Biochemist: The target is a DEK C-terminal domain-containing protein from Trichonephila.

Target sequence: MYKNALKEDLIRVVEELDGTVESSDTVAKLKTKIEKSSTFESDADFVKTLIKNYIDERVSRNERQATLEKQKIELAKLQLAQLEK

Starting nanobody: DVQLVESGGGLVQPGGSLRLSCAASGRTLSTLNMGWFRQAPGKEREFIGAILKSSGFTYYALSEKGRFTISRDNSKNTLYLQMNSLRPEDTAVYYCAANEKPPGTSSSAYDYWGQGTLVTVSS

In silico complex, binder last:
């Protein structure tokens, strides 16, 4: 259920489930909050899907940012080459 | 006091498509977990899918994998259900539902309900 989850992902899941996140919360505490939520008790598969969705959103966001940075670098190289001509 | 009004139901041929709308009033959609349910004659109300208030993530019942898409347009305060590849067994009254509290896949998790819109899939 938590494979590849970061603390940031668990925080977002707890908040979506209307749980309270405290600055002192550990990864272990966050997992406990998720597993004791009323949503998890009524439909564990829904919560497992939610965790996966937040992990995938984070990974996708990081990939888009990396692609954008590469595109900015390539545009700058093209613009510089045009000026040198 | 949230009010939900479904529309877009009707008669459609097998293999066809239909888009249902759920107009919300009283509250902004982004403050609500929203879901779609359906009830065929003589059957229990069935969860179709939901869209979550904070993330905007969608979650679908496994039985409807790939044919139905939930979306929302916050500028129109409207929830949508796009239904493709319709079959006679999709014939039902379709309901939108809303909840301020933790999201869920059970009808008991939802506090606000529309009146329903009938979808009939028949040749």
């Amino acid at each position: 259920m938590y494979k590849n989850a970061l603390k940031e992902d668990l925080i977002r899941v707890v908040e979506e489930l209307d749980g309270t996140v405290e600055s002192s919360d550990t990864v272990a505490k966050l997992k406990t909050k998720i597993e004791k939520s009323s949503t998890f008790e009524s439909d564990a598969d829904f919560v497992k899907t939610l965790i996966k969705n937040y992990i995938d959103e984070r990974v996708s966001r990081n990939e888009r940012q990396a692609t954008l940075e590469k595109q900015k670098i390539e545009l700058a190289k093209l613009q510089l080459a045009q000026l040198e001509k | 006091d949230v009010q939900l009004v479904e529309s877009g139901g009707g008669l459609v041929q097998p293999g066809g498509s239909l888009r249902l709308s759920c107009a919300a009033s009283g509250r902004t959609l982004s403050t609500l977990n929203m879901g779609w349910f359906r009830q065929a004659p003589g059957k229990e109300r069935e969860f179709i899918g939901a869209i979550l208030k904070s993330s905007g993530f969608t979650y679908y019942a496994l039985s409807e994998k790939g044919r139905f898409t939930i979306s929302r347009d916050n500028s129109k305060n409207t929830l949508y259900l796009q239904m493709n590849s319709l079959r006679p067994e999709d014939t039902a009254v379709y309901y939108c539902a809303a909840n301020e509290k933790p999201p869920g896949t059970s009808s008991s998790a939802y506090d606000y309900w529309g009146q329903g819109t009938l979808v009939t899939v028949s040749s």

Structural biologist: All structures and binding outcomes here are computational predictions, not measurements.

Biochemist: What does L52E, in the binder's CDR2, do?

Structural biologist: It is expected to reduce affinity. Leucine rests against target E16 and F46, whereas the glutamate variant cannot be placed reliably. A negative charge probably fits poorly between an acid and an aromatic ring. The starting design remains our reference, the best so far.

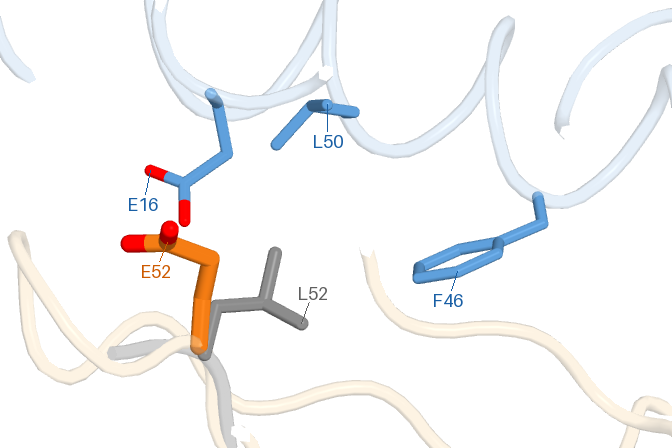
L52E overlaid on the earlier pose, with the old side chain gray, the new one orange, and target E16, F46 and L50 blue. Dashes in these pictures mark polar contacts in a single prediction; only those that persist from model to model count as bonds in the text.

Biochemist: And Y59H, also in CDR2?

Structural biologist: Predicted affinity holds steady. Histidine keeps tyrosine's contact with target F46 but loses T49, so a smaller ring seems adequate. The reference keeps tyrosine.

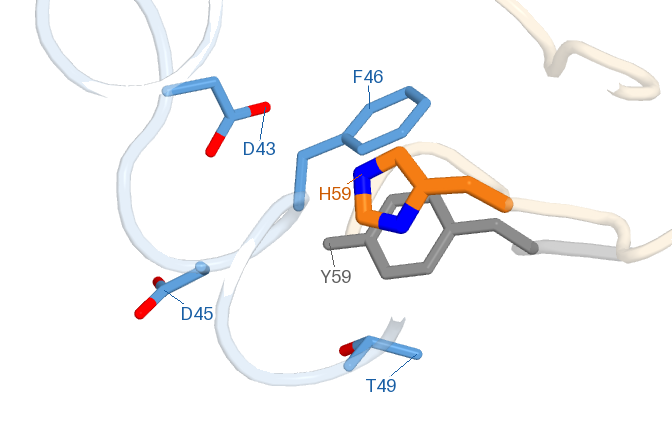
Y59H beside target D43, D45, F46 and T49.

Biochemist: What about P102A in CDR3?

Structural biologist: This substitution is expected to enhance affinity and joins the reference. Proline sits against target L17 and D18, while alanine only grazes those residues, S38 and T39. The contacts do not explain the gain.

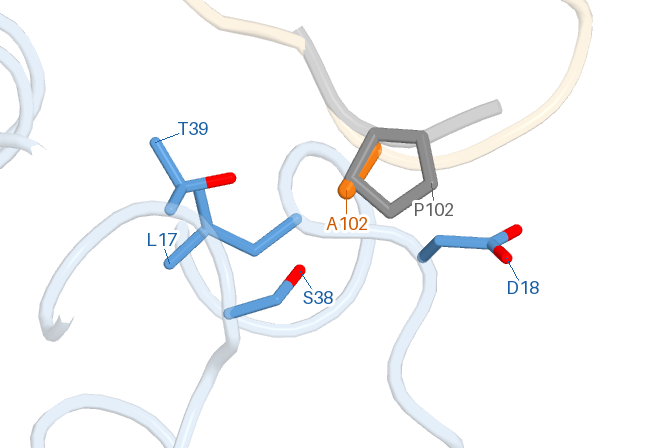
P102A with target L17, D18, S38 and T39.

Biochemist: How does S54P fare in CDR2?

Structural biologist: It is expected to reduce affinity sharply. Serine's backbone hydrogen-bonds to target E16, but proline makes no lasting contact. Binder S55 also loses its backbone bond to E16, and binder S55 and F57 both leave target Y54. Proline, rigid and lacking an amide hydrogen, may distort the loop.

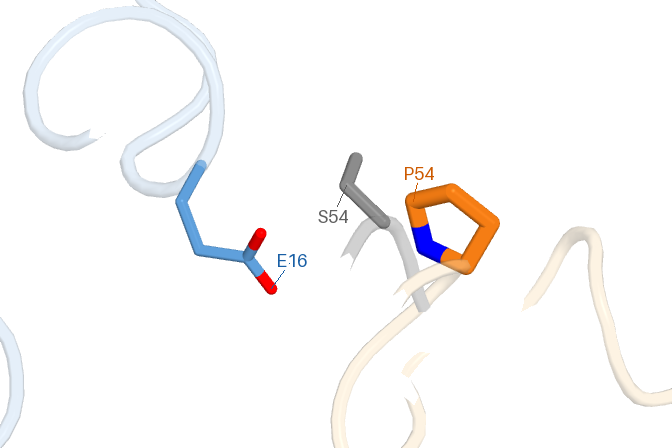
S54P near target E16.

Biochemist: What happens with P103A in CDR3?

Structural biologist: Reduced affinity is expected. Proline nestles against target L17 and F46, with a backbone hydrogen bond to T39; alanine merely brushes T39 and F46. Binder A102 and T105 gain contacts, but S54 and S55 lose their hydrogen bonds to target E16. The ring probably supplies both nonpolar surface and loop shape.

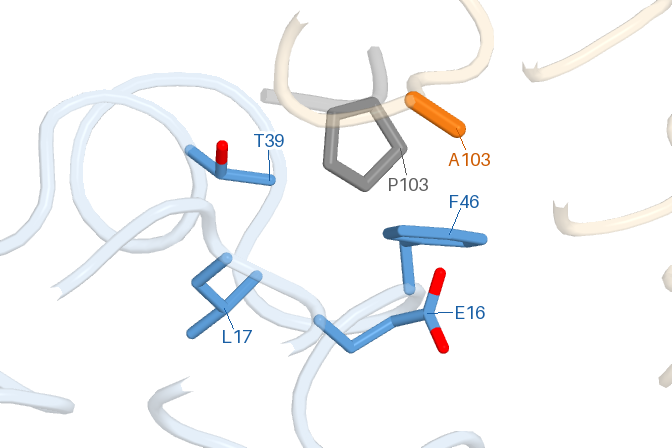
P103A among target E16, L17, T39 and F46.

Biochemist: And T105I, further along that loop?

Structural biologist: It is expected to reduce affinity. Threonine hydrogen-bonds to target D43 and lies against D43 and F46. Isoleucine retains only the D43 packing, suggesting that a small polar group suits this acidic neighbor better.

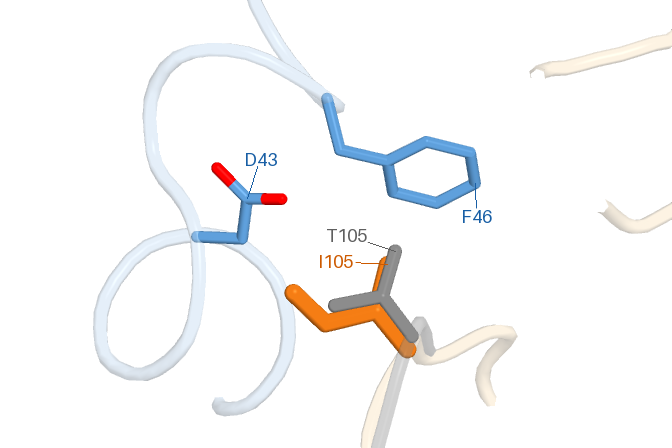
T105I beside target D43 and F46.

Biochemist: What does K101H do in CDR3?

Structural biologist: Affinity is expected to stay about the same, so lysine remains. Either residue only skims target D18, which may explain why the charge matters little.

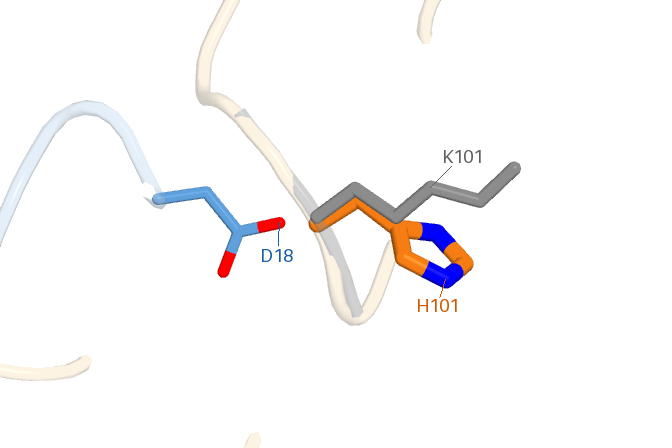
K101H near target D18.

Biochemist: How about G104N in the same loop?

Structural biologist: This round is expected to enhance affinity. Glycine hardly reaches target F46, whereas asparagine hydrogen-bonds to target S42 and the backbone of S38, plausibly anchoring CDR3 to that helical stretch.

Elsewhere, binder A50 and F57 gain packing against target F46, and F57 against T49. Binder S54 and S55 lose their backbone bonds to target E16, and S55 leaves target Y54. The reference now carries P102A and G104N.

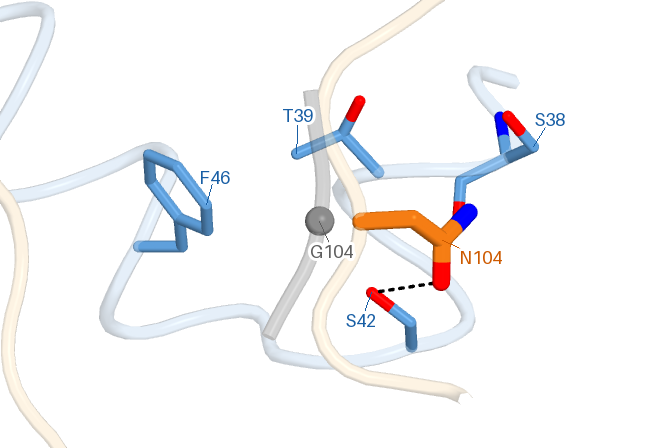
G104N with target S38, T39, S42 and F46.

Biochemist: Back in CDR2, what about Y59R?

Structural biologist: Arginine is expected to reduce affinity. In this reference, tyrosine lies across target D43, D45, F46 and T49, hydrogen-bonding to D43 and the F46 backbone. Arginine offers just a D43 salt bridge and F46 packing, and the previous round's shifts around CDR2 reverse. The charge pair apparently cannot replace the ring's broad fit.

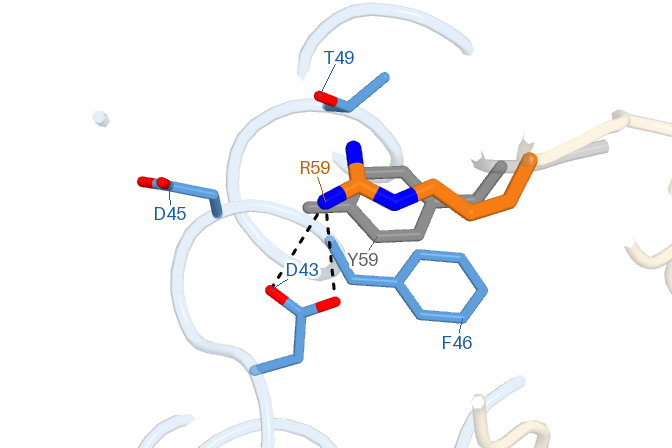
Y59R beside target D43, D45, F46 and T49.

Biochemist: What comes of S54I?

Structural biologist: Enhanced affinity is expected, and the substitution enters the reference. Serine by now has little contact with target E16; isoleucine packs against it and restores the backbone hydrogen bond. Binder S55 regains its own backbone bond to E16, and S55 and F57 meet target Y54, although binder A50 and F57 give up their recently gained packing. The larger side chain may steady the loop against glutamate's nonpolar stem.

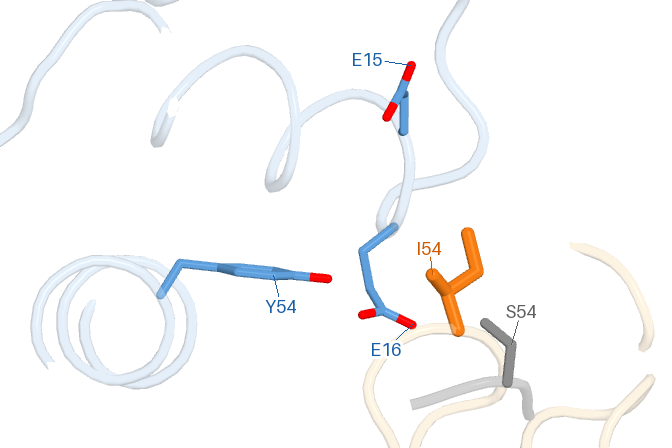
S54I with target E15, E16 and Y54.

Biochemist: And S55N next door?

Structural biologist: That is expected to reduce affinity greatly. Serine hydrogen-bonds to target E16 through both backbone and side chain, and touches target Y54. Asparagine scarcely engages either, and binder Y59 loses its bond to the target F46 backbone. The space probably suits a short hydroxyl better than a bulkier amide.

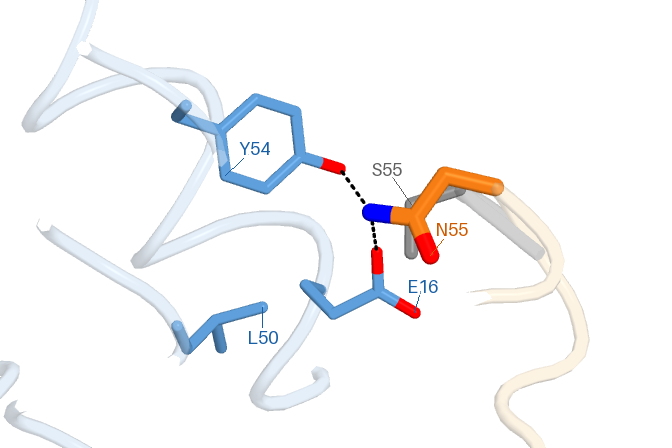
S55N among target E16, L50 and Y54.

Biochemist: How does K101R compare in CDR3?

Structural biologist: Predicted affinity is essentially unchanged. Arginine, like lysine, stays at the fringe of target D18. Binder T105 gains hydrogen bonds to target S42 without evident benefit, and the reference stands.

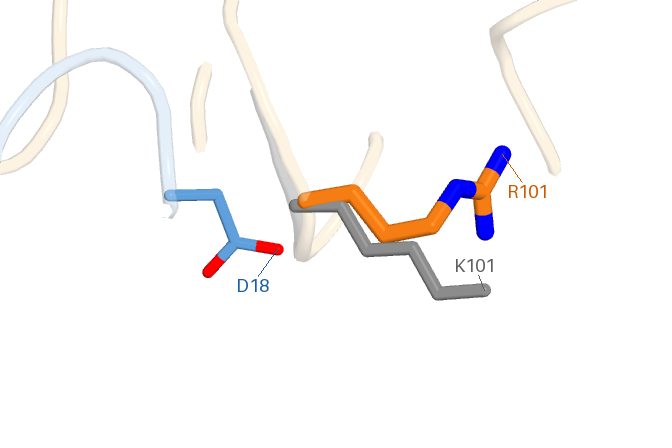
K101R near target D18.

Biochemist: What about I54L in CDR2?

Structural biologist: Comparable affinity is expected, so isoleucine stays. Leucine preserves the packing and backbone bond with target E16 and adds contact with E15. Either aliphatic shape seems to serve.

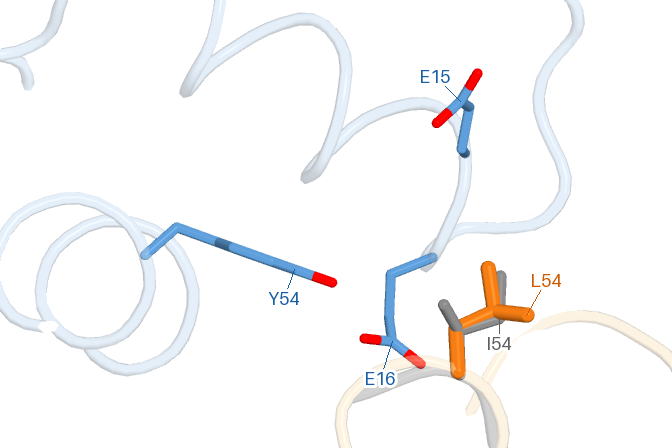
I54L with target E15, E16 and Y54.

Biochemist: And S106T in CDR3?

Structural biologist: No appreciable change in affinity is predicted, and serine is retained. Both residues make only glancing contact with target S42, so the extra methyl probably has little to meet.

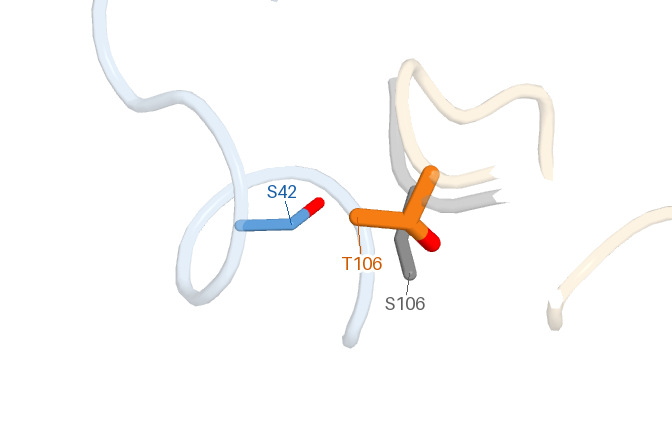
S106T near target S42.

Biochemist: What does N33K do in CDR1?

Structural biologist: It is expected to reduce affinity severely. Asparagine only grazes target E16, yet the lysine variant has no dependable binding pose. The contacts leave the cause open, though a long side chain might crowd the interface despite the nearby acids.

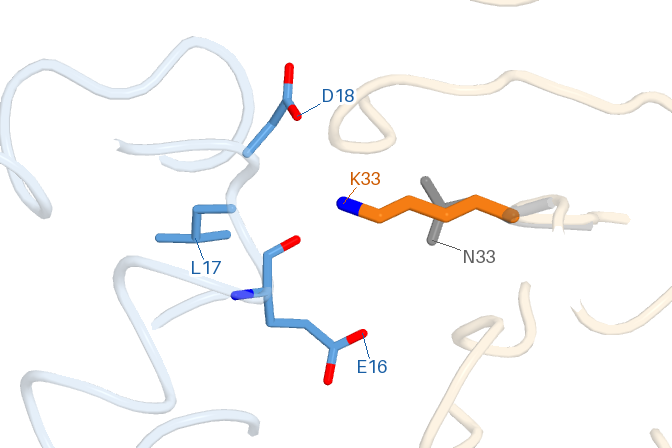
N33K overlaid on the earlier pose, with target E16, L17 and D18.

Biochemist: How about P103E in CDR3?

Structural biologist: Greatly reduced affinity is expected. Proline's packing against target L17 and F46 and its backbone bond to T39 give way to an uncertain pose. As with alanine, the ring is gone, and putting a charge against nonpolar residues probably adds to the cost.

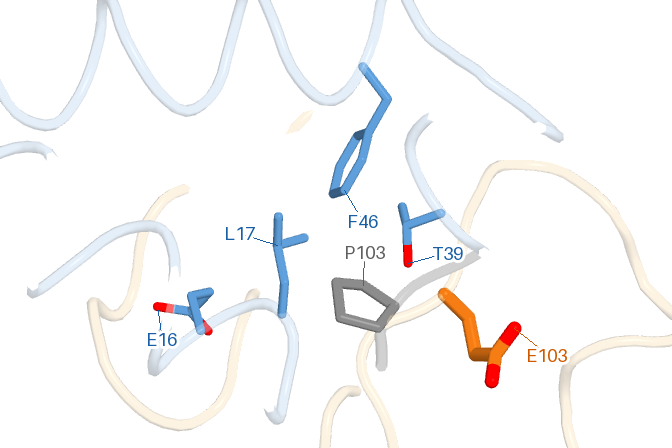
P103E among target E16, L17, T39 and F46.

Biochemist: What happens with L52I in CDR2?

Structural biologist: This substitution is expected to reduce affinity markedly. Leucine now contacts target E16, F46 and L50, but isoleucine misses L50. Binder Y59 also loses its bond to the target F46 backbone, while binder A50 gains F46 packing. With glutamate also disfavored, the site appears to need leucine's shape as well as its hydrophobicity.

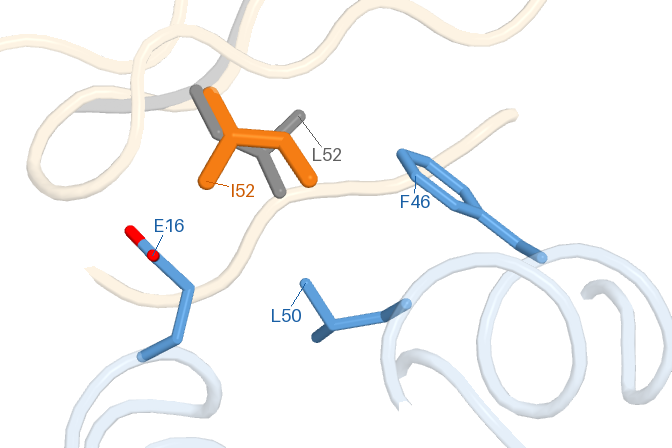
L52I beside target E16, F46 and L50.

Biochemist: And K53D beside it?

Structural biologist: A large reduction in affinity is expected. Lysine only brushes target E16 in this reference, but aspartate brings a negative charge close to it, making repulsion a likely cause. Binder S55 also loses contact with target Y54.

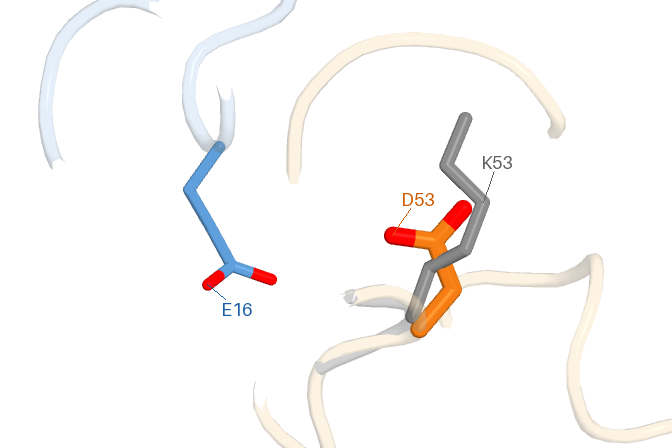
K53D near target E16.

Biochemist: What about N104S in CDR3?

Structural biologist: Expected affinity is much the same, so asparagine stays. Both residues hydrogen-bond to target S42, and asparagine's earlier bond to S38 is already absent from this reference. Reaching S42 may be what counts.

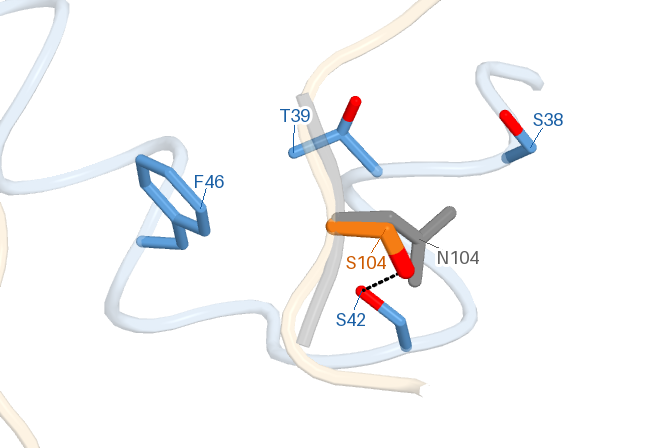
N104S with target S38, T39, S42 and F46.

Biochemist: Which design comes out best overall?

Structural biologist: The one carrying S54I, P102A and G104N. Together they are expected to enhance affinity greatly over the start, and the interface is predicted with confidence.

Its sequence: DVQLVESGGGLVQPGGSLRLSCAASGRTLSTLNMGWFRQAPGKEREFIGAILKISGFTYYALSEKGRFTISRDNSKNTLYLQMNSLRPEDTAVYYCAANEKAPNTSSSAYDYWGQGTLVTVSS

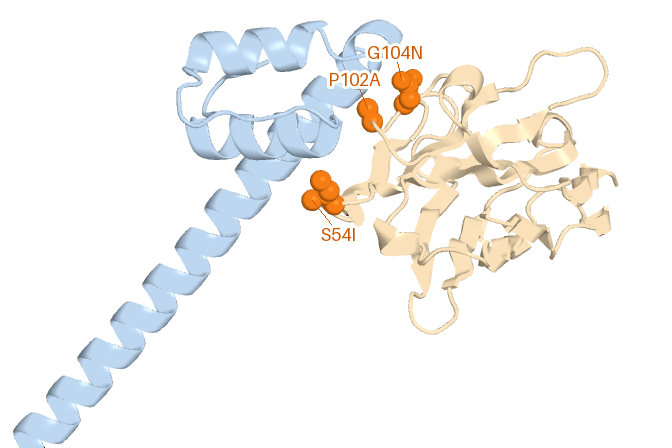
The whole final complex, with the target pale blue, the binder pale orange, and side chains that differ from the start as orange spheres.

Biochemist: So what does this target want from a binder?

Structural biologist: The predictions favor close packing over target L17, F46 and L50, bordered by hydrogen bonds. In the binder's CDR2, that means leucine at 52, isoleucine or leucine at 54, and serine at 55 to hold target E16. Position 59 suits a ring, tyrosine or, in the starting design, histidine. Binder F57 covers target L50, N53 and Y54, though no round varies it.

In CDR3, they favor alanine over proline at 102, proline at 103, asparagine or serine at 104 to reach target S42, and threonine over isoleucine at 105. Binder positions 101 and 106 tolerate the modest changes tried.

The predictions argue against acids at binder positions 52, 53 and 103, and against proline at 54. Positive charge is no general answer to this acidic surface, since lysine at 33 and arginine at 59 are both disfavored. Even conservative changes, such as isoleucine at 52 or asparagine at 55, carry a large predicted cost.